Q: A loop isoleucine, with a glutamate beside it, marks this site on a 2Fe-2S iron-sulfur cluster-binding protein from Hyphomicrobiales. The binder is a nanobody, numbered sequentially rather than by an antibody scheme.

Target: MSISSVSSRRRRSIDPDTKPFTLSLARSGAEIQVRAGQTMLAALQEGGIDIATSCCGGICGACKVGWIEGKPVHRDRILSPYERERYLMVCVAGSDAERLVLDL

Starting binder: QVQLQESGGGLVQPGGSLRLSCAASGTSSSSRAAGWYRQAPGKERELVASINSAGRTNYAESVEGRFTISRDNVKNTLYLQMNSLKPEDTAMYYCRDFRSGSWGQGTQVTVSS

Computed backbone of the complex, before any changes:
Amino acid sequence: MSISSVSSRRRRSIDPDTKPFTLSLARSGAEIQVRAGQTMLAALQEGGIDIATSCCGGICGACKVGWIEGKPVHRDRILSPYERERYLMVCVAGSDAERLVLDL
Amino acid sequence: QVQLQESGGGLVQPGGSLRLSCAASGTSSSSRAAGWYRQAPGKERELVASINSAGRTNYAESVEGRFTISRDNVKNTLYLQMNSLKPEDTAMYYCRDFRSGSWGQGTQVTVSS
């Protein structure tokens, strides 16, 4: 298994946010189900939501979306701790809560 | 389960003001993420104002500077102060609790000369 330059944390093939959760889109009022193992980006695209993408790996910033309420799990490499209070990268982020409210 | 009840709607002349209230029951007194939506006849429901757990507010462009969302965590009540009302603000207004996804019944606002 490949790990980053810090070997003390090993990424598991299954982690807590592989459970399904609901994306609540605050602007439209729509709700989108994110299946176990599905990315937020994939779920949004299935729901017809157009999200800018580039690298899809959490390093370019193209999939940055505001979040309003929830417990996001951040997996990007570019947002500061301050930015993560307001934004997440939908291509890689997950949720520790059953509902995550996005500024969409 | 959260139950929401809106009040404060009514008939008002253009340029007037109303304050909407949304009382919540079945919740704790902690800060809640919530929003106000409106639906005019023949249109889809739209978000007009929101407030998150940290107190950050957001507004639709059409109401920015005229409407103010606030809450009272002790009374478990969400407010929408609506100033400088226009005929296009005529709609049924709903509050929504973002955590539960629950909606209120709505309160009618009619702005007519």
């Amino acid at each position: 298994m490949s790990i980053s330059s810090v070997s003390s944390r090993r990424r598991r093939s299954i982690d807590p946010d592989t459970k399904p959760f609901t994306l609540s889109l605050a602007r439209s009022g729509a709700e989108i189900q994110v299946r176990a193992g599905q990315t937020m980006l994939a779920a949004l695209q299935e729901g017809g939501i157009d999200i800018a993408t580039s690298c899809c790996g959490g390093i370019c910033g193209a999939c940055k979306v505001g979040w309003i309420e929830g417990k996001p799990v951040h997996r990007d490499r570019i947002l500061s701790p301050y930015e993560r209070e307001r934004y997440l990268m939908v291509c890689v982020a997950g949720s520790d809560a059953e509902r995550l409210v996005l500024d969409l | 389960q959260v139950q929401l009840q809106e009040s404060g709607g009514g008939l008002v002349q253009p340029g007037g003001s109303l304050r909407l209230s949304c009382a919540a029951s079945g919740t704790s007194s902690s800060s809640r993420a919530a929003g106000w939506y409106r639906q005019a006849p023949g249109k889809e429901r739209e978000l007009v104002a929101s407030i998150n757990s940290a107190g950050r507010t957001n507004y639709a462009e059409s109401v920015e500077g005229r409407f103010t969302i606030s809450r009272d965590n002790v009374k478990n009540t969400l407010y929408l102060q609506m100033n400088s009302l226009k005929p296009e603000d005529t709609a049924m207004y709903y509050c929504r609790d973002f955590r539960s996804g629950s909606w209120g019944q709505g309160t009618q606002v009619t702005v007519s000369s």

How do they meet?

A: Every structure and outcome here is computed, and nothing is measured in a lab. The binder's CDR2 lies against target I68 and E69, its framework against target A26 and R27, and its CDR3 across neighbouring strands.

Q: The first step is S50V/R56F in CDR2. What changes?

A: Binder S50 grazes target I68, while R56 hydrogen-bonds to the target's W67 backbone near R86. The pair is predicted to boost binding and becomes the running best. V50 packs against target I68, and F56 against target Y82 and R86. Better nonpolar contact and less charge repulsion may both contribute.

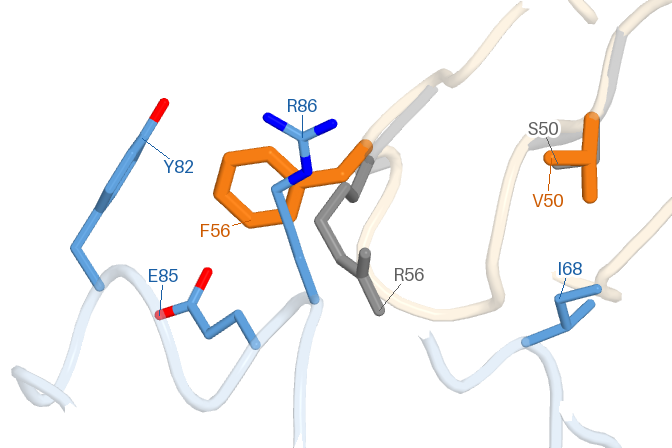
S50V/R56F near target I68, Y82 and R86, with old side chains gray, new ones orange and target residues blue. The close-ups each come from a single predicted structure, whose polar contacts are dashed; a bond that most other predictions lack is treated as absent in the text.

Q: What about A54L/N58W?

A: Binder A54 brushes target E85, and N58 hydrogen-bonds to target D103. Together the edits are predicted to diminish binding. L54 rests on target E85 and W58 on target R86, so the added bulk may suit these charged neighbours poorly.

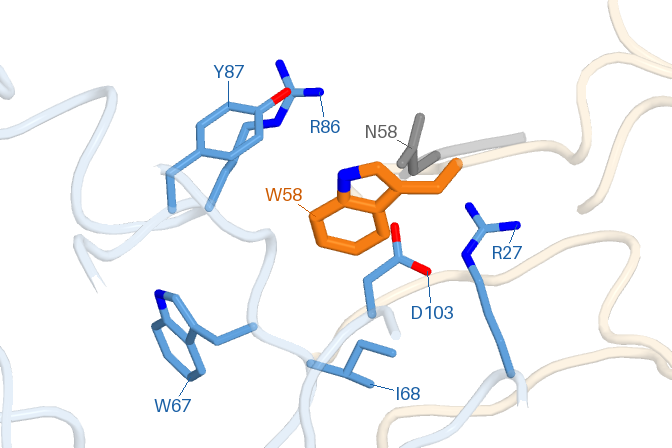
N58W near target R86 and D103.

Q: And N58I alone?

A: Giving up that same hydrogen bond leaves predicted binding about level, so the edit is not kept. I58 meets target I68 and the pose shifts, perhaps trading one contact for an equivalent one.

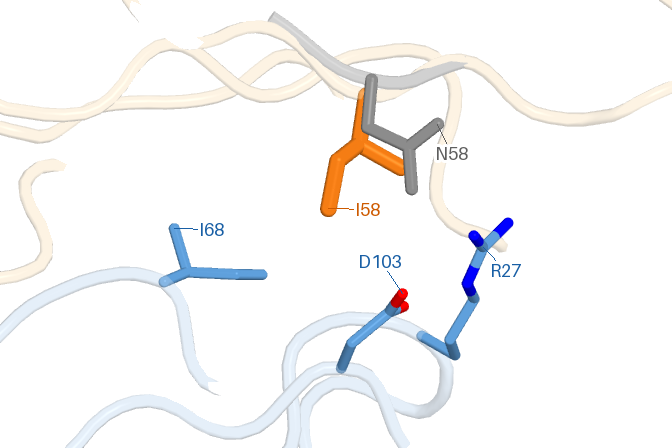
N58I near target I68 and D103.

Q: How does N58L/G101A fare?

A: Besides replacing N58, it alters a CDR3 glycine that skims target R99. This step is predicted to boost binding and is carried forward. Both new side chains touch the target only lightly, but the pose shifts, letting binder N52 and S53 hydrogen-bond to target I68 and E69. N58I gives those bonds too, so they alone do not explain the gain.

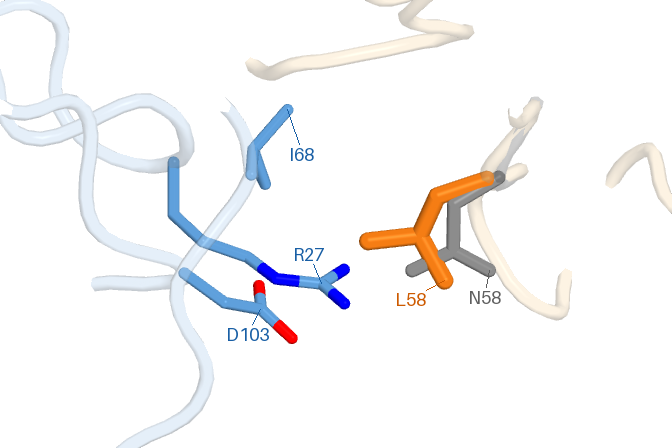
N58L near target R27, I68 and D103.

Q: What if F56R/L58N restores two starting residues?

A: Binder F56 lies against target R86, while L58 makes only glancing contacts. The reversal is predicted to diminish binding. R56 bonds to the target's E85 backbone but brings positive charge near R86, and N58 finds no steady partner. Either could be responsible.

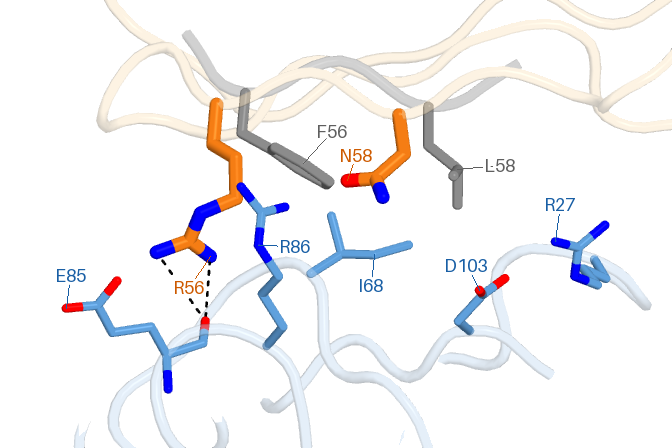
F56R/L58N near target E85, R86 and D103.

Q: What does A34M do in CDR1?

A: Binder A34 has no stable contact with the target. Methionine is predicted to boost binding and joins the running best. It has no stable contact either, so any benefit is presumably indirect, perhaps through packing within the nanobody.

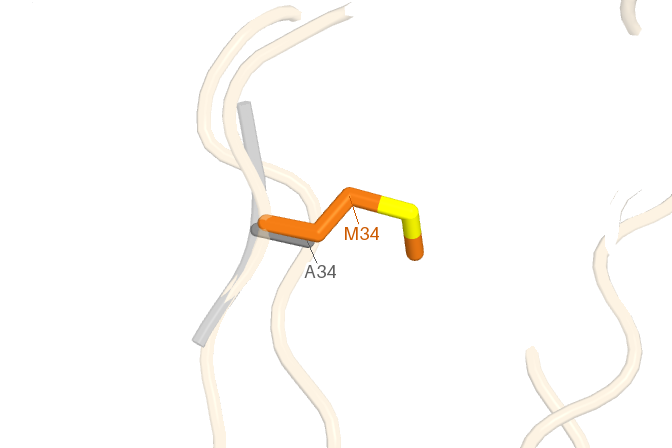
A34M, with no target residue close enough to draw.

Q: And N52F/F56L?

A: Binder N52 packs against target I68 and bonds to its backbone, while F56 covers target R86. These edits are predicted to diminish binding sharply. The replacements keep those packing partners, but phenylalanine cannot make the side-chain hydrogen bond, and the shifted pose breaks binder S53's bonds to target E69. Those polar losses may matter.

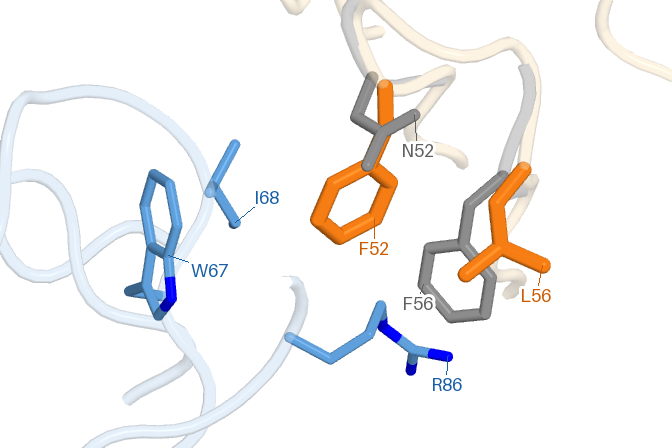
N52F/F56L near target I68 and R86.

Q: What happens with S53A?

A: Binder S53 bonds to target E69 through both backbone and side chain. Removing its hydroxyl is predicted to diminish binding. A53 has no lasting contact, and binder N52 leaves target I68 as the pose moves, suggesting that the serine helps position CDR2.

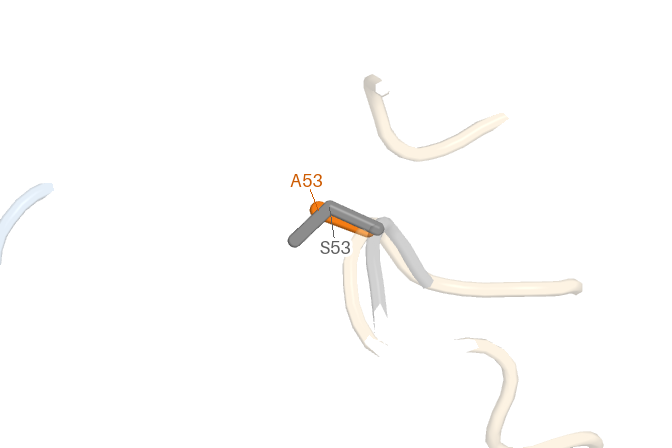
S53A, with no target residue near enough to show.

Q: How about S53N/F98W?

A: Alongside that serine, this changes CDR3's F98, which sits on target A26 and V101 and makes a backbone bond to target R99. Predicted binding is greatly diminished. N53 touches target E69 without hydrogen bonds, and W98 extends to target S24. This step cannot separate their effects.

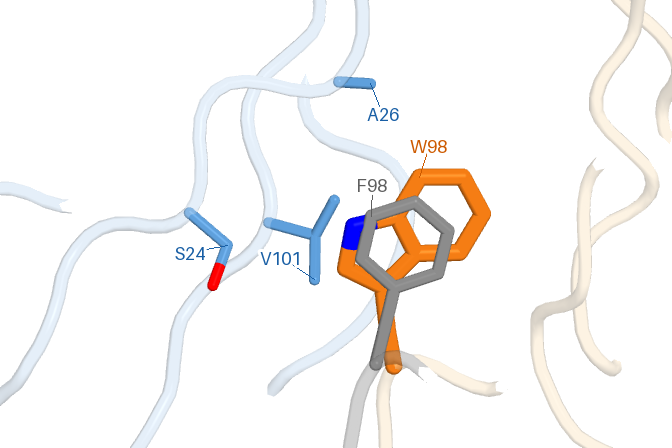
F98W near target S24, A26 and V101.

Q: What comes of F56R/R99D?

A: Binder F56 rests on target R86, and the binder's R99 just reaches the target's R99. Predicted binding hardly changes, and the running best stays. R56 again sits near target R86, while D99 makes a backbone bond to target R99. A favorable charge change may offset an unfavorable one.

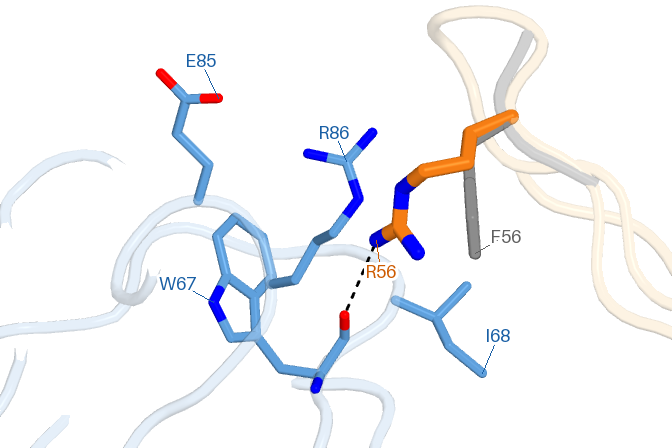
F56R near target W67 and R86.

Q: And R96N/R99W in CDR3?

A: Binder R96 forms a salt bridge with target E31 and bonds to the target's G29 backbone, whereas binder R99 makes little contact. The pair is predicted to diminish binding. W99 packs against target E69, R99 and V101, but N96 holds nothing steadily. The new packing probably fails to repay the lost polar bonds.

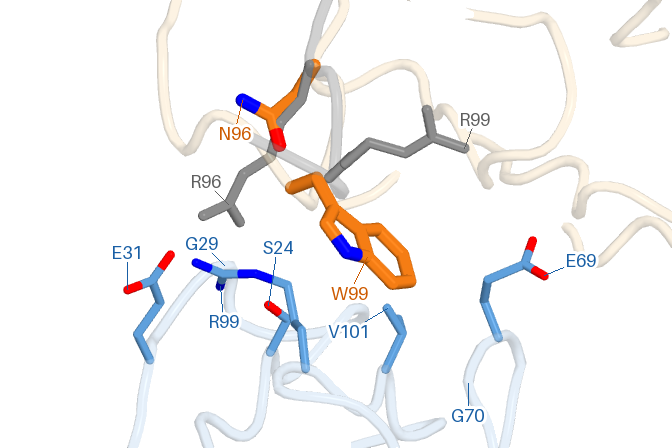
R96N/R99W near target G29, E31, E69 and R99.

Q: What does F98W do by itself?

A: It enlarges the ring lying on target A26 and V101, and is predicted to diminish binding severely. W98 keeps the same partners, so the contacts do not explain it. The larger ring may simply fit less well.

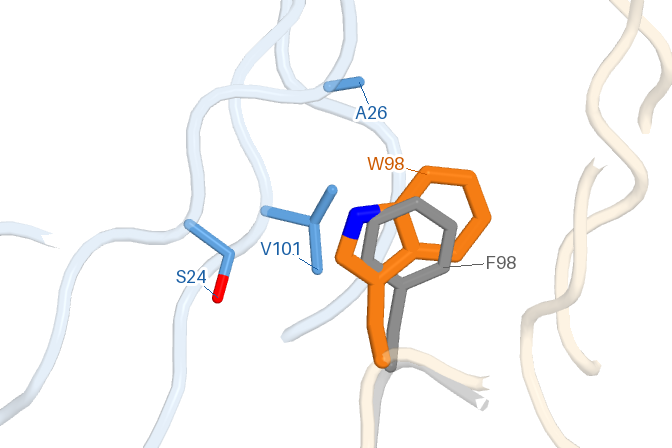
F98W beside target A26 and V101.

Q: What about N52R/F98Q?

A: Binder N52 holds target I68, and F98 spans target A26 and V101. Binding is predicted to diminish. R52 bonds to the backbones of target I68 and E85 but approaches the positive R86. Q98 retains only target V101, and binder S53 loses its bonds to target E69, leaving several plausible causes.

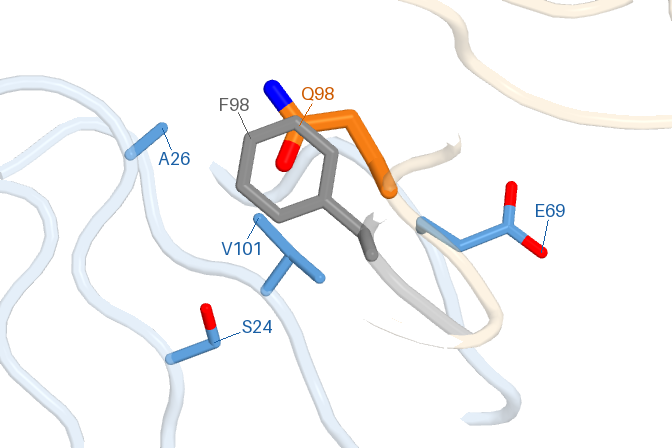
F98Q near target A26, E69 and V101.

Q: How does L58R turn out?

A: In the running best, binder L58 leans on target R27. Arginine is predicted to diminish binding greatly, despite a salt bridge to target D103 and bonds to the backbones of target W67 and R86. Binder R96 and F98 each lose a hydrogen bond, so the local gains may come at CDR3's expense.

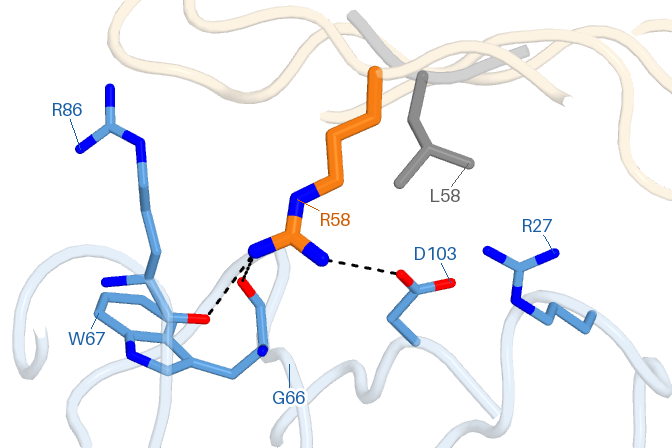
L58R near target R27, W67, R86 and D103.

Q: And A101K?

A: Binder A101 lightly touches target E31 and R99. Here the edit is predicted to diminish binding steeply. K101 presses on target E31, and binder R96 loses its bond to target G29. Lysine may crowd that arginine, which also relies on target E31.

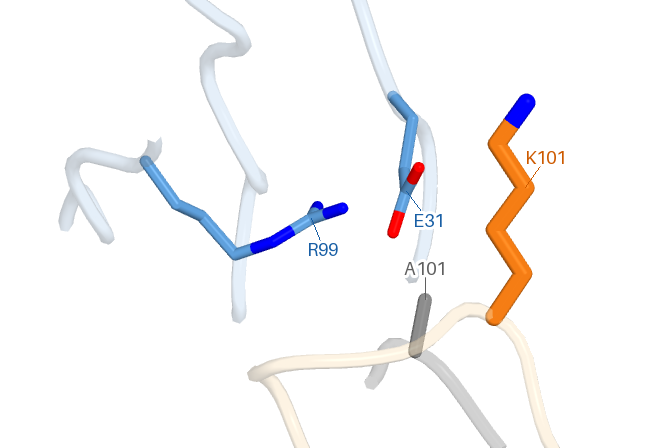
A101K near target E31 and R99.

Q: What follows from V50S/F56R?

A: Binder V50 and F56 cover target I68 and R86 respectively. Reverting both is predicted to diminish binding heavily. S50 scarcely reaches target I68, and R56 puts like charges together again. Since F56R is tolerated alongside R99D, losing valine may matter considerably, though no step isolates it.

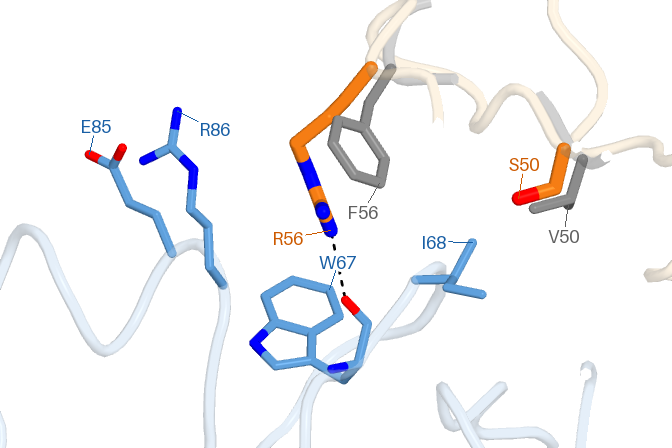
V50S/F56R near target I68 and R86.

Q: What about F56Y?

A: This adds a hydroxyl to the ring against target R86. Predicted binding is essentially unchanged, so phenylalanine stays. Y56 keeps the same partner, suggesting that the hydroxyl adds little.

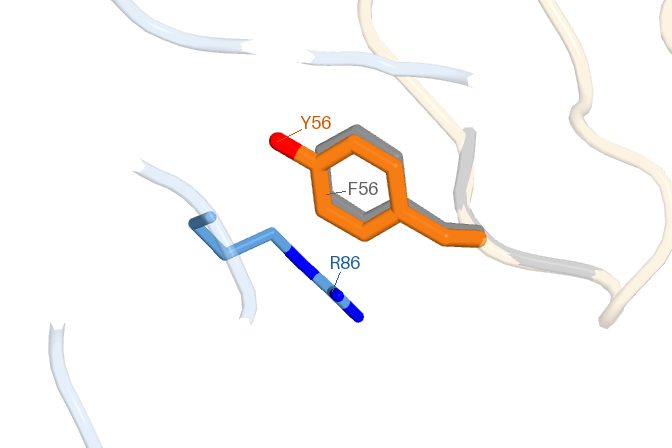
F56Y beside target R86.

Q: How does S53A/F98G fare?

A: It removes the hydroxyl bonded to target E69 and the ring on target A26 and V101. The combination is predicted to diminish binding drastically. No reliable pose emerges, plausibly because two anchors go at once.

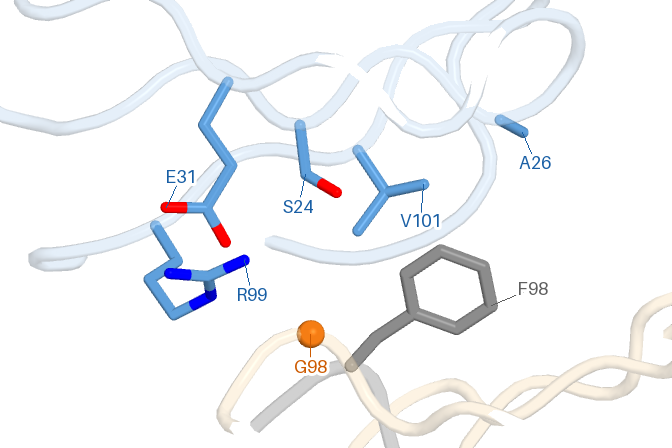
F98G with target A26, R99 and V101.

Q: And N52Y?

A: Binder N52 both touches target I68 and bonds to its backbone. Tyrosine is predicted to diminish binding. Y52 keeps only the packing, and the shifted pose costs binder S53 its bonds to target E69. As with N52F, a ring here seems to disturb CDR2's hydrogen bonding.

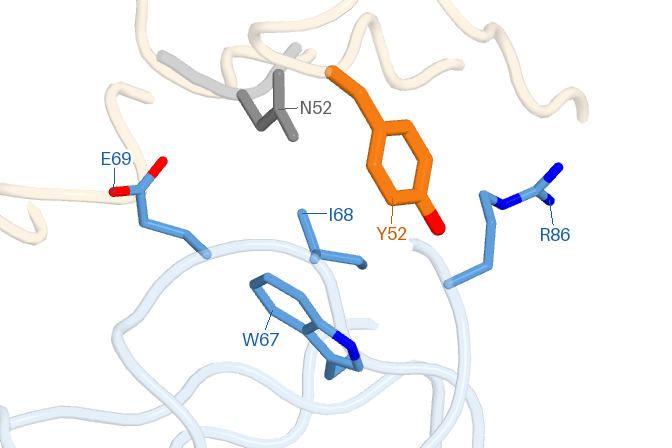
N52Y near target I68 and E69.

Q: Which design is best overall?

A: The one carrying A34M/S50V/R56F/N58L/G101A. It is predicted to bind far better than the start, with moderate confidence in the modelled interface.

Final binder: QVQLQESGGGLVQPGGSLRLSCAASGTSSSSRAMGWYRQAPGKERELVAVINSAGFTLYAESVEGRFTISRDNVKNTLYLQMNSLKPEDTAMYYCRDFRSASWGQGTQVTVSS

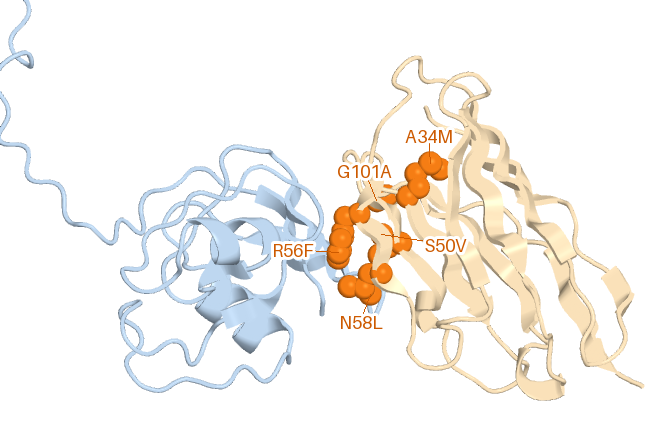
The final complex, with the target pale blue, the binder pale orange and side chains that differ from the start as orange spheres.

Q: What does this target want from a binder?

A: The predictions favor nonpolar packing held in place by a few polar bonds. In CDR2, that means valine at 50 and asparagine at 52 against target I68, serine at 53 for target E69, and phenylalanine or tyrosine at 56 against target R86. In CDR3, they favor phenylalanine at 98 on target A26 and V101, and probably arginine at 96 for target E31. Framework Y37 and L47 also contact target A26 but are never varied.

Binder L58 and A101 are favored as a pair, and M34 without any steady target contact. The predictions argue against rings at 52, tryptophan at 98, long positive side chains at 58 or 101, and losing the hydroxyl at 53.